# Binding an oily, acid-edged helical face with a nanobody

The target is a two-component hybrid sensor and regulator from *Sandaracinus amylolyticus*; the sequence used may be only one of its domains. The binder is a nanobody, which meets the target through three loops (CDR1 to CDR3) and a little framework. Every structure and every outcome described here was computed, not measured, and any of them could be mistaken.

Target: MQLEGITALVVDDHRDTLELAGMVLEWDGAHVLEAKSAEEALKLLDRNVVDVVVCDIYLPRLDGRAFVRELRRRHDQKREIPALAVSGDADPERVQLALDAGFDKFQAKPLDTDVLVEQVRRLVGR

Starting binder: DVQLVESGGGLVQPGGSLRLSCAASESIVADHIMAWYRQGPGEQRELVAVIATGGYALYADSVKGRFTISRDNAKNMVYLLMSNLRPEDTAVYYCNRYRRGPWGQGTQVTVSS

Predicted starting complex, target first:
Amino acid sequence: MQLEGITALVVDDHRDTLELAGMVLEWDGAHVLEAKSAEEALKLLDRNVVDVVVCDIYLPRLDGRAFVRELRRRHDQKREIPALAVSGDADPERVQLALDAGFDKFQAKPLDTDVLVEQVRRLVGR
Amino acid sequence: DVQLVESGGGLVQPGGSLRLSCAASESIVADHIMAWYRQGPGEQRELVAVIATGGYALYADSVKGRFTISRDNAKNMVYLLMSNLRPEDTAVYYCNRYRRGPWGQGTQVTVSS
Repeated sequence: MQLEGITALVVDDHRDTLELAGMVLEWDGAHVLEAKSAEEALKLLDRNVVDVVVCDIYLPRLDGRAFVRELRRRHDQKREIPALAVSGDADPERVQLALDAGFDKFQAKPLDTDVLVEQVRRLVGR
Repeated sequence: DVQLVESGGGLVQPGGSLRLSCAASESIVADHIMAWYRQGPGEQRELVAVIATGGYALYADSVKGRFTISRDNAKNMVYLLMSNLRPEDTAVYYCNRYRRGPWGQGTQVTVSS
């Protein structure tokens, strides 16, 4: 299992995306924490070891860019957790906005499950 | 609380087919990712196939192209259609919610020439 011992936080307000991403990462050995909002995700980060974040850009209230800015503003080692942005909008300008906000990589929806696993693997140094 | 009853196993020749069924004691299938696991002699229980609530399925490499997982939410059933069976598929097969117990008795599949 390529992700054994890795904890991933998946953030998306849509059940189907959370379920698919979570199932695919768990299939390869990850422990998955799920959040339906940026607020929930930030609380999970406070309470858990997290090795990688997979976060939808479009979330209610605090969007994914606001989420990753908060992550990068932390005063502990968690500010360095690699973060993958996911979105249905792959316009190059929007991709750049996500990277500028603090995401390390971007993947377009609908998620390619092989690509998702590969990007997460690379982000965690596997 | 939730009981899962697996059935449909048996003795089959290599290249044969079997259809396994899983009946849940409560209406839980529609709301959960469901999975088939198997445990061969002296081995740990391993994940064989998983099916999301929306029908997306994943398979272990050893069974891709030969096994098909499906769900019938109205009947609260999960199925595993196994084709082109091989001796290494010999195991007790278990159905459950993905990554959860408790476990039923399973159903024995034996592939022998």

Residues are numbered sequentially along each chain, not by an antibody scheme.

The site is helical, and it poses a mixed problem. The target's Leu20, Met23, Val24 and Trp27 offer an oily surface that wants close, nonpolar partners. Around them sit charged residues: Asp16, Glu19 and Glu26, with Arg15 close by. A binder must fill the oily part snugly without bringing the wrong charge to the rim.

In the starting model, the binder's Ile33, Val50, Ala52, Leu58 and Tyr98 covered Met23. Val50 and Leu58 also reached Trp27, joined there by framework Leu47. Thr53 held Glu19, Tyr56 reached Leu20, Met23 and Thr113, and Arg99 lay against Glu26. This was the first reference.

## Three loops around Met23

The first step combined histidine 32 to asparagine in CDR1, alanine 52 to glutamate and alanine 57 to threonine in CDR2, and tyrosine 98 to phenylalanine in CDR3. Affinity for the target after these four changes was predicted to be sharply reduced, so the reference stood. Ala52 and Tyr98 had both rested on Met23, while His32 and Ala57 had no steady contact. The new complex could not be modelled reliably. Glutamate 52 may have been the burden, placing a charge against an oily residue, but the set cannot be untangled.

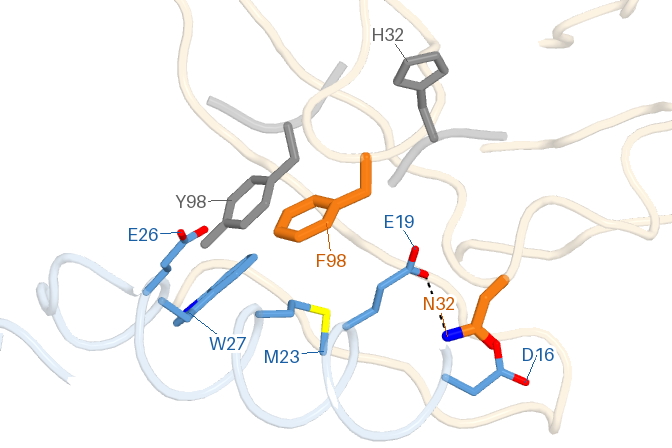
Histidine 32 to asparagine and tyrosine 98 to phenylalanine near the target's Met23, Glu26 and Trp27, with old side chains in gray, new ones in orange and target residues in blue. Dashes in these pictures mark polar contacts in a single prediction; the discussion ignores those that don't recur across predictions.

The next step changed arginine 99 to tyrosine, in CDR3. With tyrosine 99 in place, the binder appeared in the predictions to underperform the reference, which was kept. Arg99 had lain against the target's Glu26, a pairing of opposite charges. Tyrosine cannot supply that charge, which may have contributed, though no dependable model showed where the ring went.

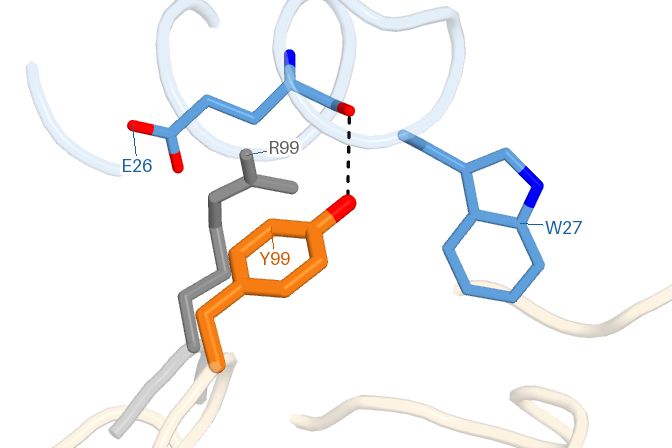
Arginine 99 to tyrosine beside the target's Glu26 and Trp27.

Four changes then came together: isoleucine 33 to lysine in CDR1, with valine 50 to phenylalanine, threonine 53 to glutamate and leucine 58 to glutamate in CDR2. This variant was thought to leave the binder far less able to bind the target, and it was set aside. Ile33, Val50 and Leu58 had supplied much of the oily cover over Met23 and Trp27, and Thr53 had hydrogen-bonded to Glu19. Two new acids facing an oily, acid-edged surface are a likely cause, but the model gave no clear placement and the changes were not separated.

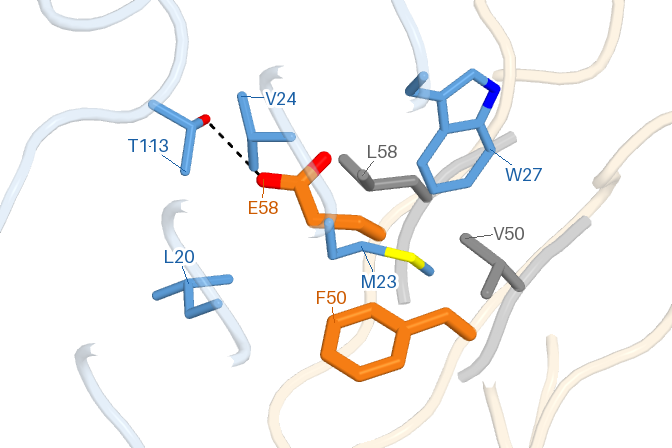
Leucine 58 to glutamate and valine 50 to phenylalanine near the target's Leu20, Met23, Val24, Trp27 and Thr113.

## Where CDR3 and CDR2 share the surface

Tyrosine 98 to arginine, in CDR3, was tried alone. The binder with arginine 98 was predicted to match the reference, and the reference did not change. Tyr98 had rested on Met23; arginine did too, while adding a salt bridge with the target's Glu26 and a hydrogen bond to the backbone of Gly22. Arg99 meanwhile paired with Glu34, and Tyr56 gave up its hydrogen bond to Thr113. The new polar contacts may have done little more than offset what was lost.

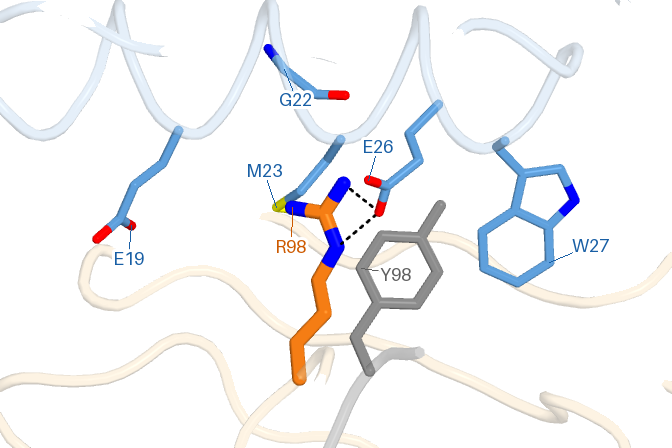
Tyrosine 98 to arginine near the target's Glu19, Gly22, Met23, Glu26 and Trp27.

Threonine 53 to aspartate followed, in CDR2. Affinity for the target after this change was predicted to be reduced, and the reference was retained. Thr53 had touched the target's Glu19 and hydrogen-bonded to it through both its side chain and its own backbone. Aspartate brings a negative charge toward another negative charge, so repulsion is a reasonable inference, although the new pose was not reliable.

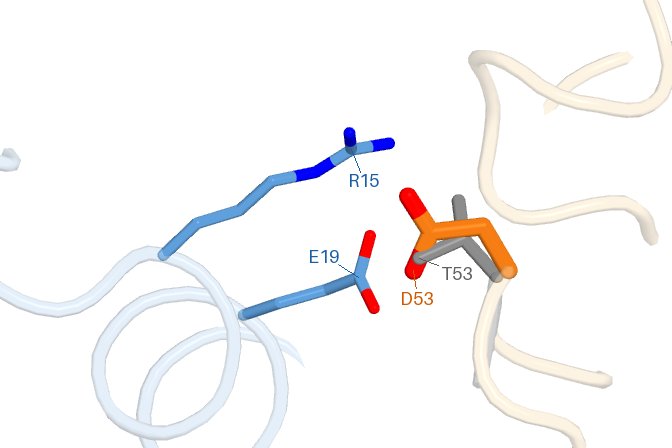
Threonine 53 to aspartate near the target's Arg15 and Glu19, with the variant laid onto the earlier design's pose.

Another group joined glycine 54 to asparagine, leucine 58 to phenylalanine and tyrosine 59 to serine in CDR2 with tyrosine 98 to methionine in CDR3. With all four in place, the binder appeared in the predictions to underperform the reference by a wide margin; none was carried forward. Leu58 had covered Met23, Val24 and Trp27, and Tyr98 had covered Met23. Gly54 and Tyr59 had only grazed Glu19 and Trp27. Disturbing Leu58 may have mattered most, but with no trustworthy pose the blame cannot be assigned.

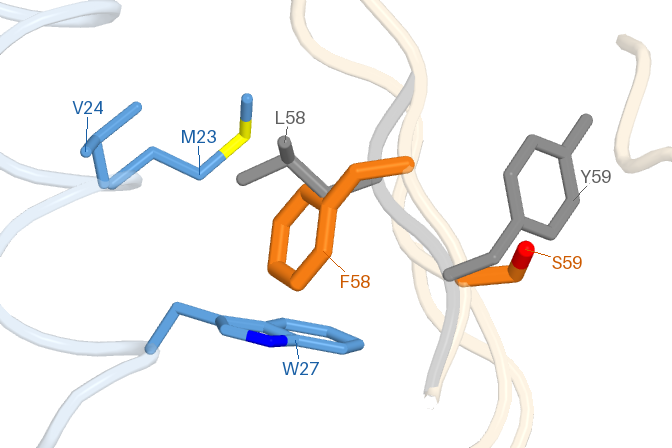
Leucine 58 to phenylalanine and tyrosine 59 to serine near the target's Met23, Val24 and Trp27, with the variant laid onto the earlier design's pose.

Leucine 58 to glycine tested that CDR2 position by itself. The glycine variant was thought to leave the binder far less able to bind the target, and leucine stayed in the reference. Glycine has no side chain to replace leucine's cover over Met23, Val24 and Trp27. Losing that oily contact probably explains the drop, even though the resulting complex was not confidently modelled.

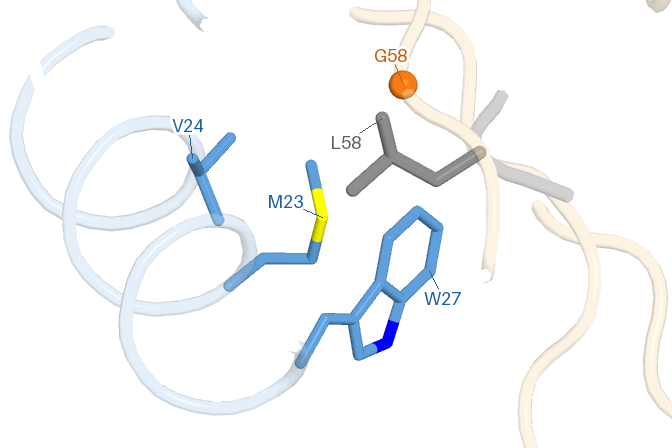
Leucine 58 to glycine beside the target's Met23, Val24 and Trp27.

Valine 50 to alanine, also in CDR2, came next. The binder with alanine 50 was predicted to outbind the reference, and it became the new one. Val50 had touched both Met23 and Trp27; the smaller alanine kept only Trp27. In exchange, the binder's Tyr98 gained contact with Trp27 and a hydrogen bond to the backbone of Met23. The smaller side chain may have made room for this better placement of CDR3.

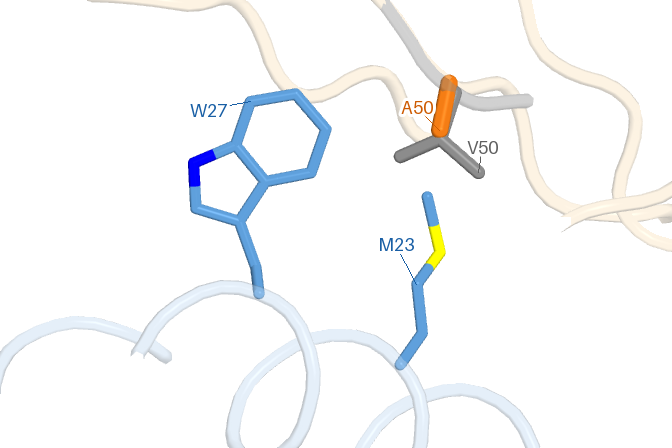
Valine 50 to alanine near the target's Met23 and Trp27.

## Side chains over Met23 and Trp27

Isoleucine 33 to phenylalanine returned to CDR1. Affinity for the target after this change was predicted to fall sharply, so isoleucine remained in the reference. Ile33 had filled a place between the target's Glu19 and Met23. Phenylalanine is also oily, so its larger ring is the more likely difficulty, but no reliable pose was available to show a clash.

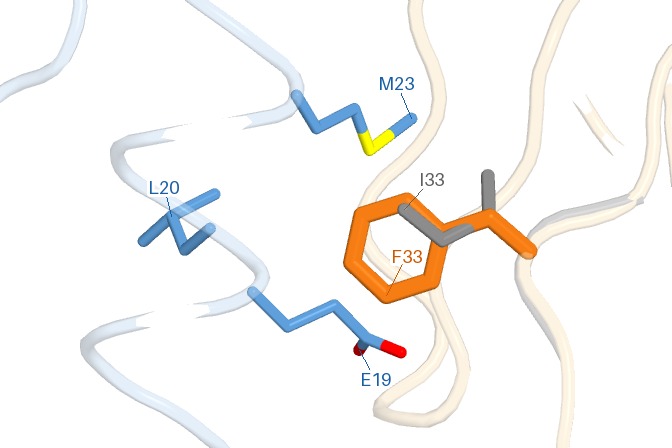
Isoleucine 33 to phenylalanine near the target's Glu19, Leu20 and Met23, with the variant laid onto the earlier design's pose.

Tyrosine 98 to phenylalanine was then tested alone on the alanine 50 reference. With phenylalanine 98 in place, the binder appeared in the predictions to match the reference, which was left as it was. Tyr98 had covered Met23, Glu26 and Trp27 and hydrogen-bonded to the backbones of Met23 and Trp27. Phenylalanine kept all the packing but lost both hydrogen bonds. The aromatic ring may therefore have mattered more here than the hydroxyl.

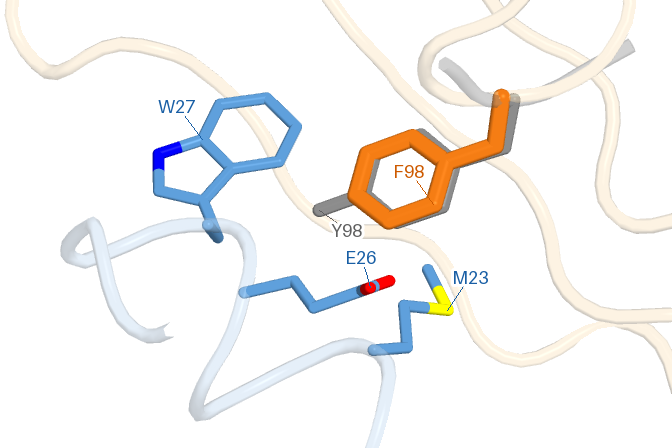
Tyrosine 98 to phenylalanine near the target's Met23, Glu26 and Trp27.

At CDR2 again, leucine 58 was changed to valine. The valine variant was thought to leave the binder far less able to bind the target, and it was dropped. Leu58 had covered Met23, Val24 and Trp27; the shorter valine lost Val24. Ala50 gained contact with Met23, and Arg99 formed a salt bridge with Glu26, but Tyr98 lost both its packing and its hydrogen bond at Trp27. Slightly too little bulk at position 58 may have loosened the surrounding contacts.

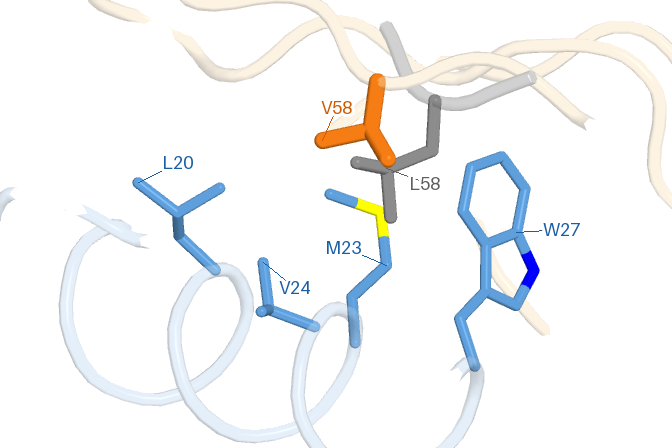
Leucine 58 to valine near the target's Leu20, Met23, Val24 and Trp27.

Leucine 58 to tryptophan took the same position the other way in size. The binder with tryptophan 58 was predicted to underperform the reference by a wide margin, and leucine was kept. The contacts at stake were again those with Met23, Val24 and Trp27. Tryptophan has ample oily surface, so excess bulk is the likelier problem, though its placement could not be modelled with confidence.

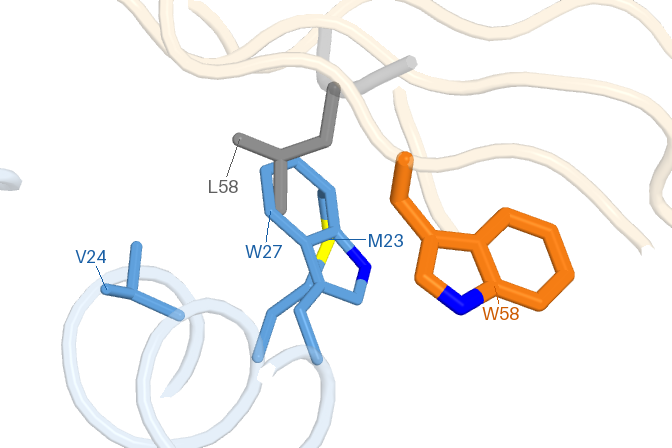
Leucine 58 to tryptophan near the target's Met23, Val24 and Trp27.

## The Glu19 side

Alanine 52 to arginine changed the middle of CDR2. Affinity for the target after this change was predicted to be sharply reduced, and the reference held. Ala52 had sat against Met23. Arginine's positive charge might have been expected to suit the nearby Glu19 and Asp16, but its length may have been too much for a place filled by alanine. No dependable pose settled the matter.

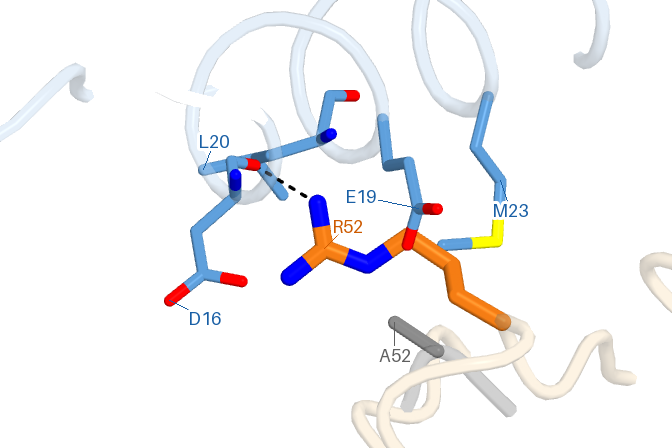
Alanine 52 to arginine near the target's Asp16, Glu19, Leu20 and Met23.

Isoleucine 33 to leucine was a subtler change in CDR1. With leucine 33 in place, the binder appeared in the predictions to underperform the reference, so isoleucine stayed. Both side chains touched the target's Glu19 and Met23. Elsewhere, Thr53 gained a hydrogen bond to Asp16 and Arg99 exchanged a hydrogen bond to the backbone of Glu26 for a salt bridge with that residue, while Tyr98 lost its packing on Trp27. The two side chains are equal in size and oiliness, so their different shapes may have shifted the fit.

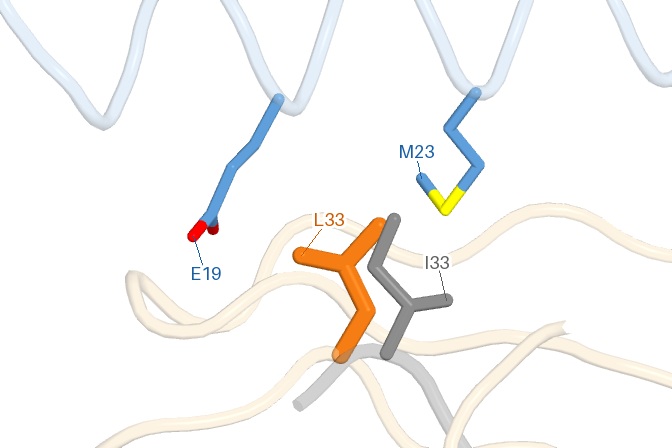
Isoleucine 33 to leucine near the target's Glu19 and Met23.

Four changes followed as a group: isoleucine 33 to glutamate in CDR1, with alanine 50 to tryptophan, alanine 52 to asparagine and threonine 53 to isoleucine in CDR2. This variant was thought to leave the binder less able to bind the target, and the reference was unchanged. Tryptophan 50 left Trp27 for Glu19, Leu20 and Met23. Asparagine 52 traded Met23 for Glu19 and the backbone of Asp16. Isoleucine 53 touched Arg15 and Glu19 but kept only the backbone hydrogen bond to Glu19. Tyr98 and Arg99 gained polar contacts with Glu26, while Tyr56 lost Thr113. Glutamate 33 beside Glu19 probably added repulsion, though the effects cannot be separated.

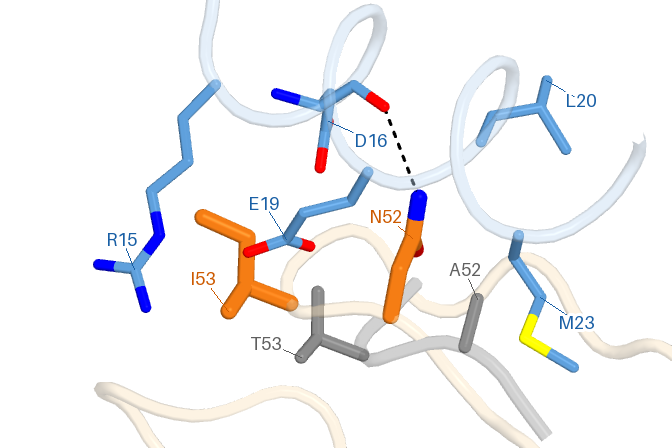
Threonine 53 to isoleucine and alanine 52 to asparagine near the target's Arg15, Asp16, Glu19, Leu20 and Met23.

The next group was isoleucine 51 to leucine, alanine 52 to serine and glycine 54 to alanine in CDR2, plus tyrosine 98 to phenylalanine in CDR3. The binder with these changes was predicted to outbind the reference and replaced it. Leucine 51 still only brushed Met23, and serine 52 still rested on it. Alanine 54 moved from grazing Glu19 to firmer contact with Asp16. Phenylalanine 98 kept its packing without the tyrosine's hydrogen bonds. Since that last change had made no difference alone, the gain probably needed one or more of the others; which one is unknown.

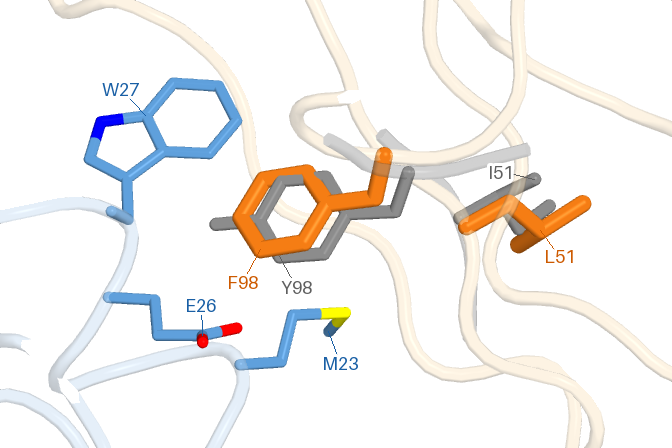
Tyrosine 98 to phenylalanine and isoleucine 51 to leucine near the target's Met23, Glu26 and Trp27.

## From CDR2 to the Glu26 edge

Isoleucine 33 to alanine in CDR1 was combined with alanine 50 to valine, serine 52 to lysine and leucine 58 to methionine in CDR2. Affinity for the target after these changes was predicted to drop sharply, and the reference survived intact. The old residues had covered Glu19, Met23, Val24 and Trp27 between them. Lysine 52 may have been too long for its place, but the group gave neither a reliable pose nor a way to isolate one cause.

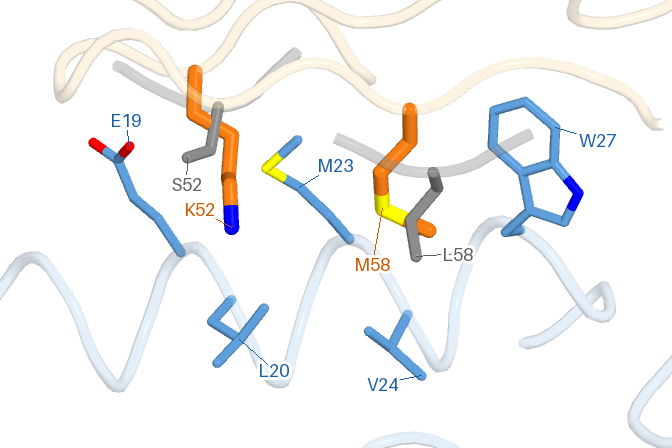
Leucine 58 to methionine and serine 52 to lysine near the target's Glu19, Leu20, Met23, Val24 and Trp27.

Arginine 99 to leucine revisited CDR3. With leucine 99 in place, the binder appeared in the predictions to outbind the reference and was carried forward. Arg99 had packed against Glu26 and hydrogen-bonded to its backbone. Leucine kept the packing but not the hydrogen bond, and Tyr56 lost contact with Thr113. These contacts do not explain the gain.

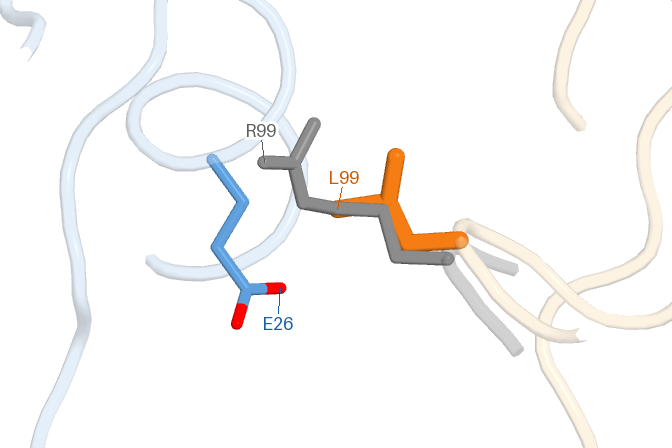
Arginine 99 to leucine beside the target's Glu26.

Leucine 51 to phenylalanine changed a CDR2 residue at the fringe of the interface. The phenylalanine variant was thought to leave the binder less able to bind the target, so leucine 51 remained. Both side chains only skimmed Met23. The contacts offer no clear reason; the larger ring may have disturbed its surroundings.

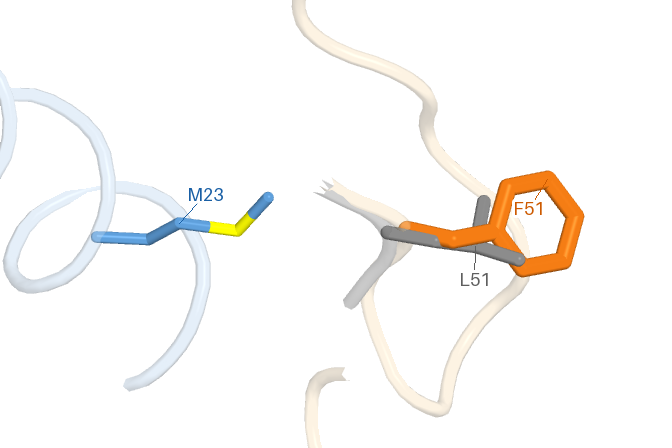
Leucine 51 to phenylalanine near the target's Met23.

The overall best was therefore the leucine 99 design, which also carried alanine 50, leucine 51, serine 52, alanine 54 and phenylalanine 98. It was predicted to bind far better than the starting binder.

Final binder: DVQLVESGGGLVQPGGSLRLSCAASESIVADHIMAWYRQGPGEQRELVAALSTAGYALYADSVKGRFTISRDNAKNMVYLLMSNLRPEDTAVYYCNRFLRGPWGQGTQVTVSS

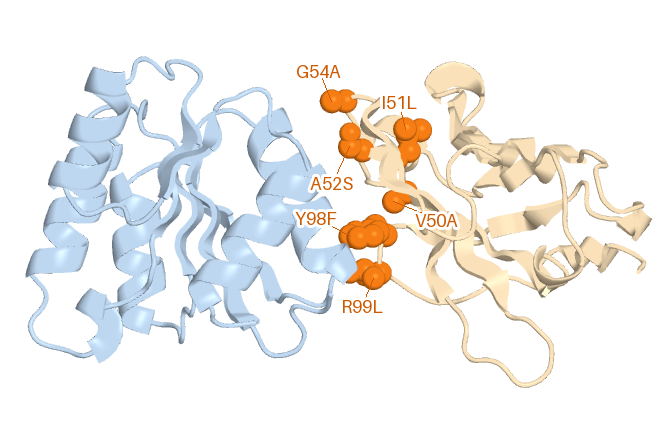
The whole final complex, with the target in pale blue, the binder in pale orange and side chains that differ from the start shown as orange spheres.

## What this target wants from a binder

The predictions favor a close oily fit over Met23 and Trp27. Leucine 58 was the clearest anchor: glycine, valine and tryptophan each did much worse alone, and no grouped replacement helped. Isoleucine 33 also looked particular, since even leucine was predicted to be worse. Position 50 favored small alanine over valine in the one direct comparison.

At position 52, small side chains are the safer choice. Arginine did badly alone, and groups containing glutamate or lysine also failed; serine belonged to a successful group, so its own value is unproven. The same doubt covers alanine 54 and leucine 51, although phenylalanine 51 was predicted to be worse.

Toward Glu19, threonine 53 is worth keeping for its hydrogen bonds, and added negative charge is best avoided. At position 98 an aromatic ring serves well, but arginine and phenylalanine each matched tyrosine in the reference where they were tested alone. At position 99 leucine was favored over arginine, whereas tyrosine had fallen short in an earlier reference. An acidic rim, then, does not guarantee that a positive charge is the best partner. Leucine 47 and tyrosine 56 also touched the target but were never varied, so their importance remains open.